The target was an RNA polymerase sigma-70 region 2 domain-containing protein from Exiguobacterium.

Target sequence: MRTDTELFKQIELKNKQALEALYDRYEKSLYLFLTRMLNDENRVQLTLRQIFQDVWTSPNQYPSIHGYLIKAVKQVRSQREPIH

Starting nanobody, numbered sequentially along the chain: QVQLVESGGGLVQPGGSLRLSCAASGFTLETFIDGSMGWFRQAPGQGLEAVAAISLEDGTTYYADSVKGRFTISRDNSKNTLYLQMNSLRAEDTAVYYCAALGRLPSGSDDPLVYWGQGTLVTVSS

Here is the predicted structure of the unmutated complex.
Amino acid sequence: MRTDTELFKQIELKNKQALEALYDRYEKSLYLFLTRMLNDENRVQLTLRQIFQDVWTSPNQYPSIHGYLIKAVKQVRSQREPIH
Amino acid sequence: QVQLVESGGGLVQPGGSLRLSCAASGFTLETFIDGSMGWFRQAPGQGLEAVAAISLEDGTTYYADSVKGRFTISRDNSKNTLYLQMNSLRAEDTAVYYCAALGRLPSGSDDPLVYWGQGTLVTVSS
């Protein structure tokens, strides 16, 4: 099984299959986590997309998926207009 | 069976300090694969807010801007426990604080799991 570190290295090289593997690994757990955090299905789906967009565009910003999760949740929490 | 149990909450005056503990059982912090743990809080009438997180792999930490410089997340592998040191406490820190873990068990499936504790109440009031 490929480690998260191996997947992130491949994503740096723009390997789309590695991003798909990371998404498949984390989608369910992140969904459940975000649902508890946000309690709004639209915000959950938008946040989930933003996490993986950030991983794809800036795979060196954090050493693990959890940094991207925390960044995304902090941004949603700090917004003055939380629902669109 | 995985369990996270928070402790250390209570009533404290503004400017005071508390140390929260999250005792883990059913896995060890050292063997949790691609794991991270964190502290999340829910103030009355509000949703959950991420407070701090730590990678169990390399010790990298993350903090909410509202707590940077005041709170410190740490772990002690020998006690299988995550900590949150909270200094310079303010009324807005009043919340139920939850410990959470995300990662894979060494003997489990390849799918990461999320685990939550029951919460511990912190009240900051003069």
């Amino acid at each position: 099984m490929r480690t998260d570190t191996e997947l992130f290295k491949q994503i740096e090289l723009k390997n789309k299959q590695a991003l798909e593997a990371l998404y498949d690994r984390y989608e369910k757990s992140l969904y459940l986590f975000l649902t508890r955090m946000l309690n709004d299905e639209n915000r959950v789906q938008l946040t989930l997309r933003q996490i993986f967009q950030d991983v794809w565009t800036s795979p060196n910003q954090y050493p693990s998926i959890h940094g991207y999760l925390i960044k995304a949740v902090k941004q949603v929490r700090s917004q003055r207009e939380p629902i669109h | 069976q995985v369990q996270l149990v928070e402790s250390g909450g209570g009533l404290v005056q503004p400017g005071g300090s508390l140390r929260l503990s999250c005792a883990a059982s059913g896995f060890t912090l050292e063997t949790f694969i691609d794991g991270s743990m964190g502290w999340f809080r829910q103030a009355p009438g509000q949703g959950l807010e991420a407070v701090a997180a730590i990678s169990l792999e390399d010790g990298t930490t993350y903090y909410a801007d509202s707590v940077k410089g005041r709170f410190t997340i740490s772990r002690d592998n020998s006690k299988n426990t995550l900590y949150l040191q909270m200094n310079s406490l303010r009324a807005e820190d009043t919340a139920v604080y939850y410990c959470a873990a995300l990662g894979r068990l060494p003997s489990g499936s390849d799918d990461p799991l999320v685990y939550w504790g029951q919460g511990t109440l912190v009240t900051v009031s003069s």

All structures and binding outcomes below were computational predictions, and none was measured experimentally.

## Round 1: S55->I

The substitution S55->I in CDR2 raised predicted affinity sharply over the starting design. Serine had made no stable contact, whereas isoleucine packed against target H66. The larger, nonpolar side chain probably covered a part of the histidine ring that serine could not reach. This variant became the running best.

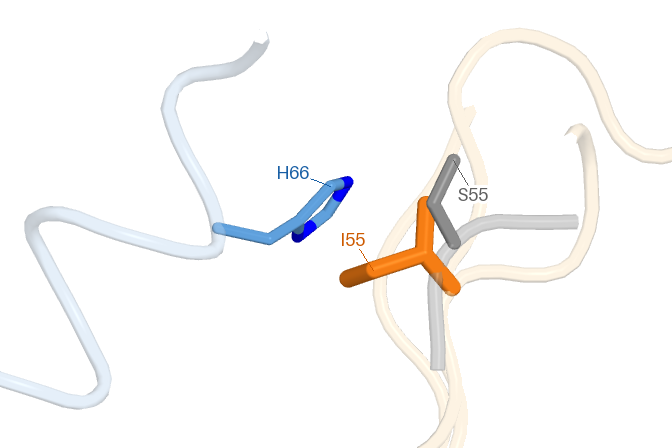
S55->I is shown beside target H66, with the old side chain in gray, the new one in orange and the target in blue. Throughout, dashed lines are the polar contacts of just the one model drawn; a bond that most other predictions lack is treated as absent in the text.

## Round 2: E57->S

With E57->S, also in CDR2, predicted affinity was essentially unchanged. Neither glutamate nor serine engaged the target consistently, which fitted the neutral result. The substitution was not adopted in this round.

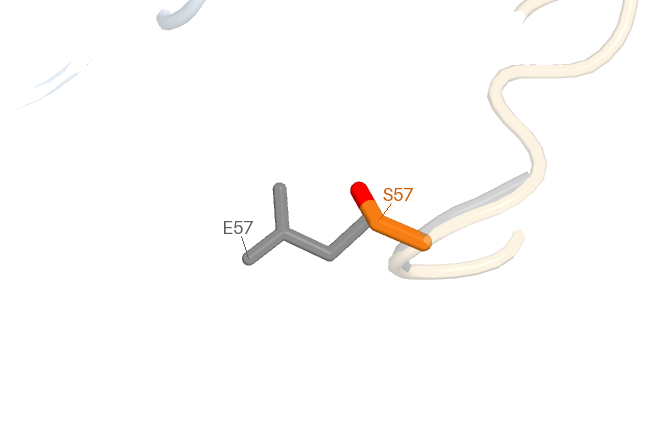
E57->S is shown with no target residue near enough to draw.

## Round 3: Y62->N/R104->L/D110->Y

The variant Y62->N/R104->L/D110->Y ranked far lower and was dropped. In the running best, binder Y62 in CDR2 lay against target I70. In CDR3, R104 formed a salt bridge with target D4, and D110 grazed target R25. The variant could not be placed reliably on the target, so its contacts were unknown. Losing the aromatic ring or the charge pair may have mattered, but the effects could not be separated.

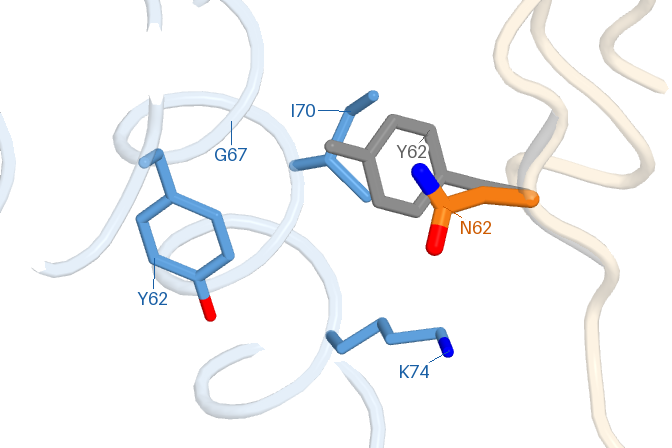
Y62->N is overlaid on the earlier design's pose, near target Y62, G67, I70 and K74.

## Round 4: S36->A/R104->D/D110->P

Predicted affinity fell steeply with S36->A/R104->D/D110->P, and the running best was retained. No dependable binding geometry emerged. Alanine removed the hydroxyl from CDR1 residue S36, which had hydrogen-bonded to target H66, and proline would have constrained the CDR3 backbone. Aspartate at binder position 104 may have repelled target D4 where arginine had attracted it, although this round did not isolate that effect.

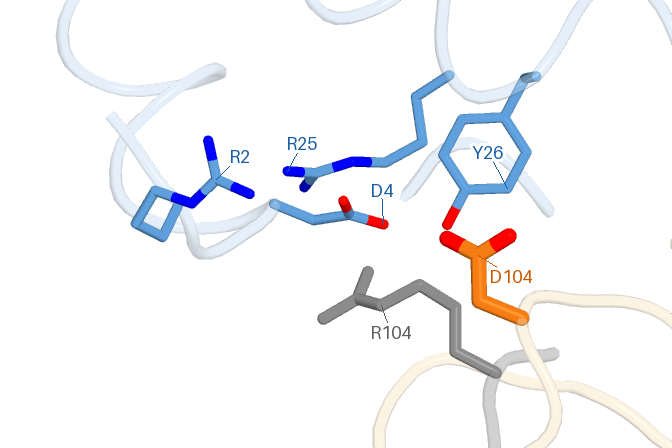
R104->D is superimposed on the earlier design's pose, with target R2, D4, R25 and Y26.

## Round 5: E57->S/L113->E

The pair E57->S/L113->E was expected to enhance affinity, and both substitutions entered the running best. Binder position 57 still lacked a stable contact, and E113 in CDR3 only brushed target S29, as leucine had. Because E57->S alone had been neutral, L113->E was the likelier source of the gain. The contacts did not explain it, although glutamate generally suits a solvent-exposed site better than leucine does.

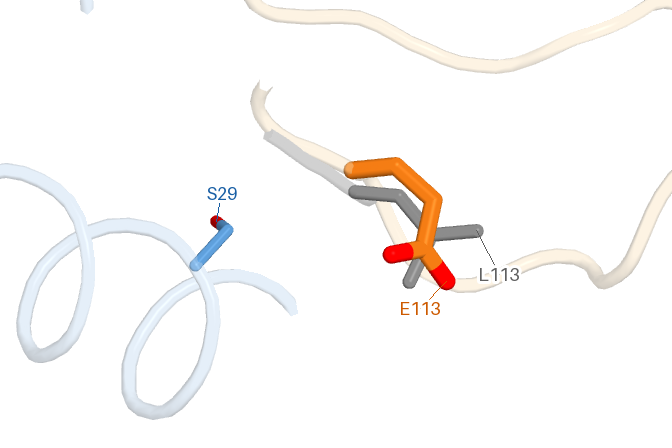
L113->E appears next to target S29.

## Round 6: Y62->F/L102->S/E113->Y

Combining Y62->F/L102->S/E113->Y caused a large fall in predicted affinity, so none was kept. Binder Y62 had rested against target Y62, G67 and I70, and L102 in CDR3 against target H66, while E113 had been peripheral. The new complex was too uncertain to interpret. Phenylalanine preserved the ring, but the other substitutions removed a nonpolar contact residue and a negative charge, either of which could have contributed.

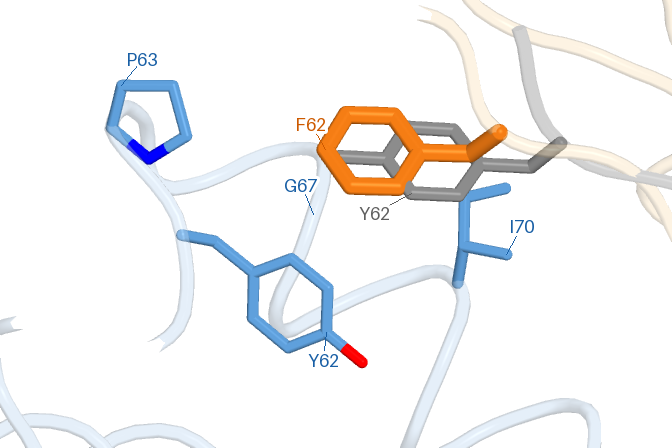
The binder's Y62->F is shown with target Y62, P63, G67 and I70.

## Round 7: L102->K/D111->I/E113->A

The CDR3 variant L102->K/D111->I/E113->A ranked far below the running best and was discarded. Its position on the target was unresolved. Of the replaced residues, only L102 had made substantial contact, with target H66, so placing a charge there was a plausible cost. As in round 6, however, the binder also lost E113, and the blame could not be assigned to one site.

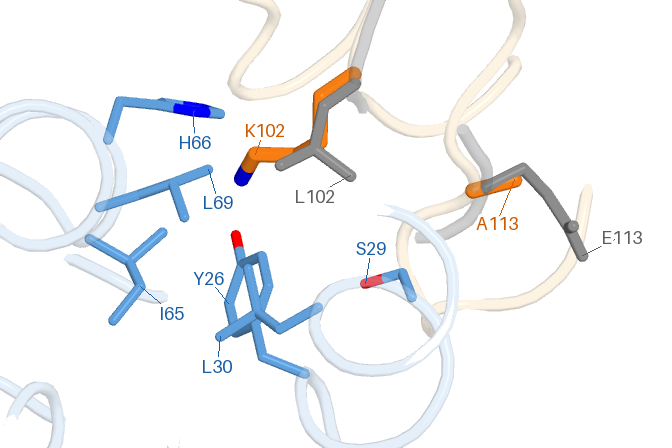
L102->K/E113->A is laid onto the earlier design's pose, among target Y26, S29, L30, I65, H66 and L69.

## Round 8: P112->Y

On its own, P112->Y in CDR3 was expected to reduce affinity greatly, and it was rejected. Proline had fitted against target R25 and Y26, while the tyrosine variant gave no trustworthy arrangement of the complex. The bulky ring was probably too large for a site where the loop ran close to the target helix.

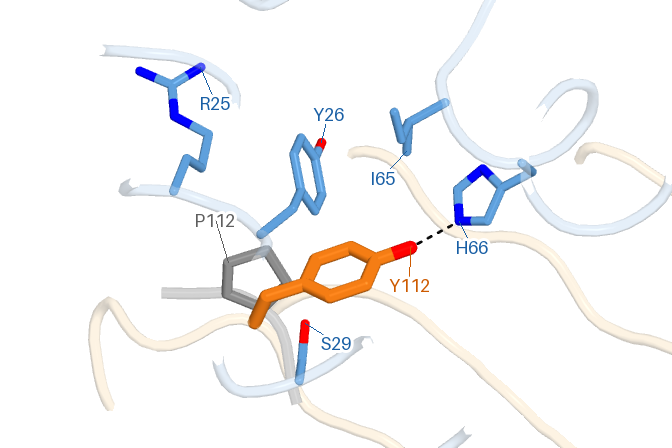
P112->Y is drawn with target R25, Y26, S29, I65 and H66.

## Round 9: S36->A/P112->S/E113->D

Predicted affinity rose with S36->A/P112->S/E113->D, which became the running best. Binder S112 kept the packing against target R25 and Y26, and added a hydrogen bond to S29 and a backbone-to-backbone hydrogen bond with R25. Unlike proline, serine offers both a hydroxyl and a backbone NH, which may have suited this polar patch.

Binder A36 still lay against target H66 without the former hydrogen bond, and D113 remained marginal. Elsewhere, binder L102 gained contact with target Y26, R104 packed against target R25, and D110 formed a backbone hydrogen bond with that arginine. Binder A53 lost contact with target I70. Better seating of CDR3 was a reasonable explanation, but no single substitution could be credited.

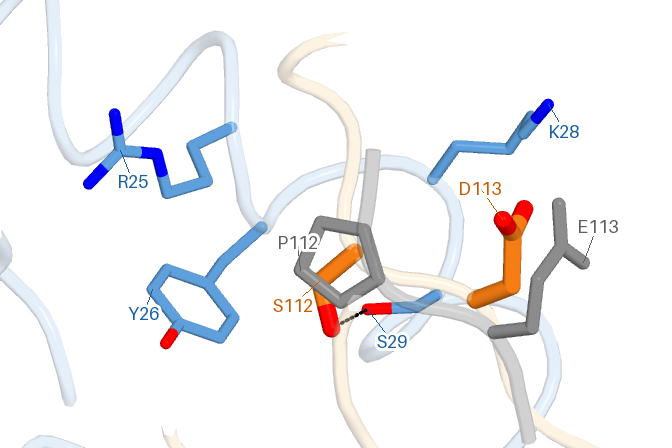
P112->S/E113->D is shown alongside target R25, Y26, K28 and S29.

## Round 10: L29->F/D110->G/D113->E

The variant L29->F/D110->G/D113->E ranked about level with the running best and did not replace it. Binder position 29 in CDR1 made no lasting contact in either form, and position 113 stayed peripheral. Glycine gave up D110's packing against target M1 and its salt bridge and hydrogen bond with target R25. Binder L102 and S112 also lost packing. The level result suggested that D110's contacts were dispensable, unless the other substitutions compensated.

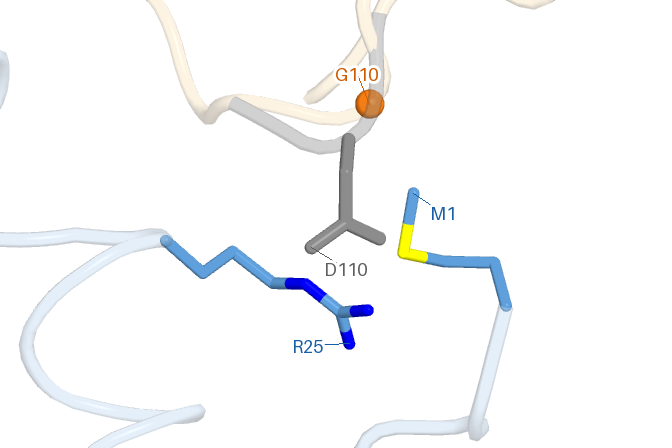
D110->G appears with target M1 and R25.

## Round 11: D110->L/S112->T

With D110->L/S112->T, predicted affinity fell sharply, and the pair was dropped. Leucine still touched target M1 but lost the polar bonds to target R25. Threonine retained hydrogen bonds to target R25 and S29 but no longer packed against R25. Binder R104 also lost its packing there, and L102 replaced V114 against target S29. Since glycine at 110 had been tolerated, the lost salt bridge seemed an insufficient explanation. Leucine's nonpolar bulk or threonine's extra methyl may have shifted the loop.

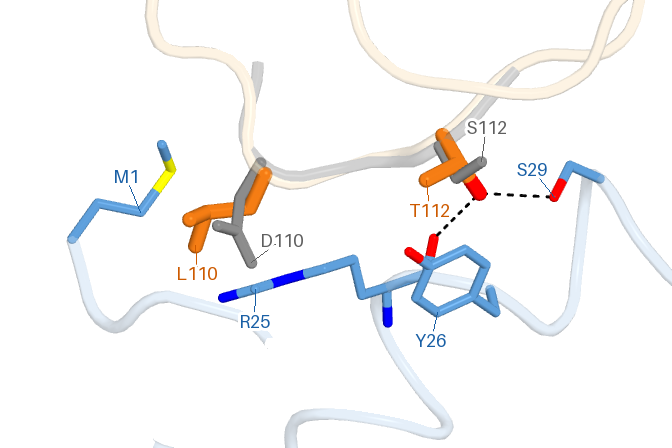
D110->L/S112->T is drawn beside target M1, R25, Y26 and S29.

## Round 12: G35->K

The CDR1 substitution G35->K ranked much lower and was not retained. Both residues only skimmed target H66, so local contacts did not explain the fall. Farther away, binder L102 lost target Y26 and V114 lost target S29, although S112 gained a hydrogen bond to the backbone of target R25. Glycine may have allowed a loop shape or close fit that lysine could not.

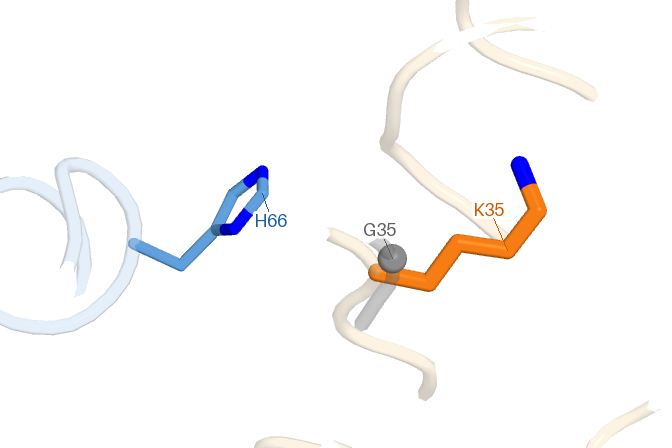
G35->K is shown near target H66.

## Round 13: D110->N/S112->Q

The combination D110->N/S112->Q was expected to reduce affinity severely, leaving the running best in place. Asparagine kept only a glancing contact with target M1. Glutamine still met target Y26 but lost serine's hydrogen bonds to R25 and S29. Binder R104 also lost its salt bridge with target D4 and its packing against R25, suggesting a disturbance that spread along CDR3.

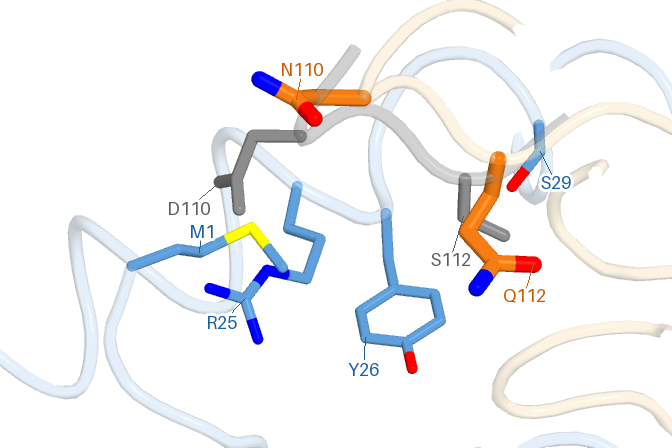
D110->N/S112->Q appears among target M1, R25, Y26 and S29.

## Round 14: R104->Q

A large fall in predicted affinity followed R104->Q, so arginine was kept. Glutamine preserved the packing against target R25 and removed a positive charge close to it, but it lost the salt bridge with target D4. This single substitution implied that attraction to D4 outweighed any repulsion from R25. It also agreed with rounds 3 and 4, in which the arginine had been replaced.

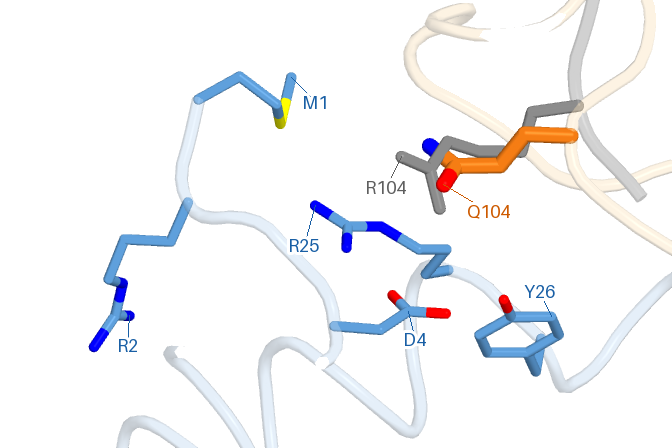
R104->Q is shown with target M1, R2, D4, R25 and Y26.

## Round 15: D110->E/D111->Y

Predicted affinity held steady with D110->E/D111->Y, and the running best stood. Glutamate reproduced aspartate's contacts with target M1 and R25. Tyrosine lay against target D24 and R25, which D111 had scarcely reached, but the added contact brought no evident net benefit.

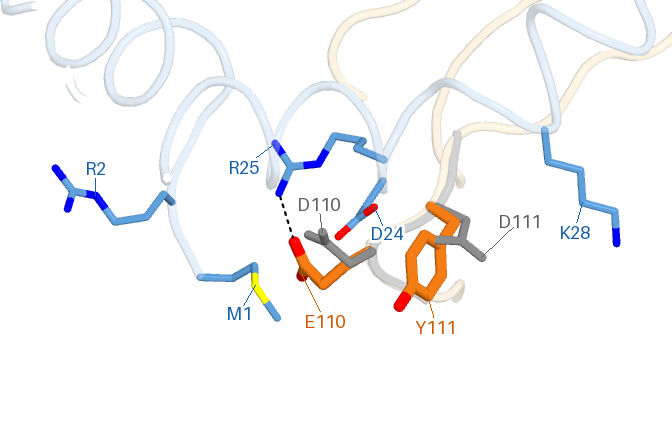
D110->E/D111->Y is drawn with target M1, R2, D24, R25 and K28.

## Round 16: A36->L/D113->H

The pair A36->L/D113->H left the ranking about the same and was not carried forward. Leucine packed against target H66 as alanine had, and histidine only brushed target S29. Binder L102 lost contact with target Y26 and H66, a loss that the larger residue at 36 may have offset. A negative charge at 113 did not appear essential in this combination.

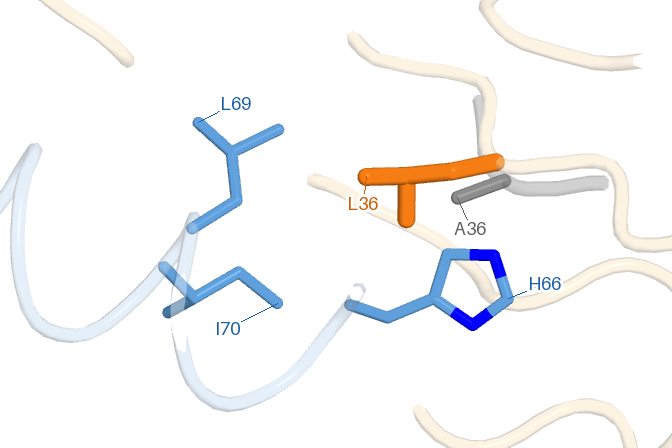
A36->L appears beside target H66, L69 and I70.

## Round 17: V114->Y

The CDR3 substitution V114->Y lowered predicted affinity and was rejected. Valine had nestled against target S29, L32 and F33, whereas tyrosine lost F33. The hydrogen bond from binder S112 to target S29 also disappeared, as did the contact between binder L102 and target Y26. The larger ring probably displaced the neighboring stretch of loop.

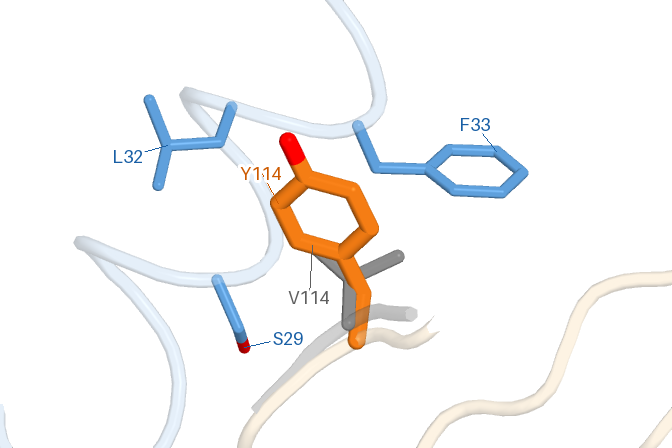
V114->Y is shown with target S29, L32 and F33.

## Final design and target preferences

The overall best was the round 9 design, which carried S36->A/S55->I/E57->S/P112->S/L113->D relative to the start. It ranked far higher than the starting nanobody, and its interface was predicted with confidence.

Final sequence: QVQLVESGGGLVQPGGSLRLSCAASGFTLETFIDGAMGWFRQAPGQGLEAVAAIILSDGTTYYADSVKGRFTISRDNSKNTLYLQMNSLRAEDTAVYYCAALGRLPSGSDDSDVYWGQGTLVTVSS

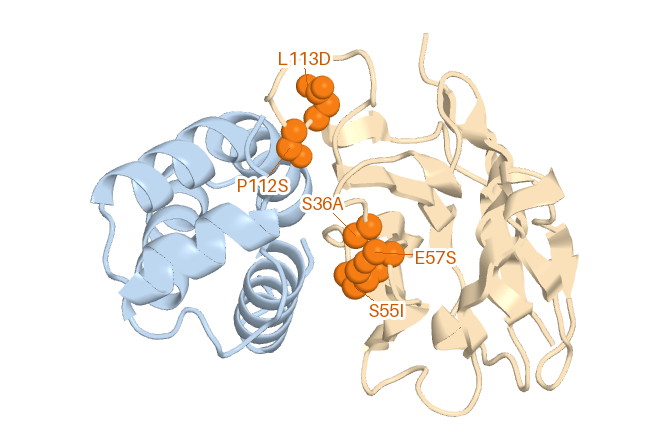
The whole final complex is shown with the target in pale blue, the binder in pale orange and side chains that differ from the start as orange spheres.

The predictions favored nonpolar packing around target H66, most clearly from binder I55, supported by A36 and L102. In CDR3, they favored arginine at 104 to pair with target D4, a small hydrogen-bonding serine at 112 against target R25, Y26 and S29, and a compact valine at 114 against target L32 and F33. Binder Y62 covered target I70. Framework residues F40, L48 and W116 covered the target patch of F33, R36 and M37, and E49 paired with target R77, although these framework positions were never varied.

Binder positions 36, 57, 110, 111 and 113 tolerated some variation. The predictions disfavored replacing R104, lysine at 35, and tyrosine at 112 or 114. Polar replacements for L102, and threonine or glutamine at 112, also accompanied large predicted losses, but they were tested only alongside other substitutions.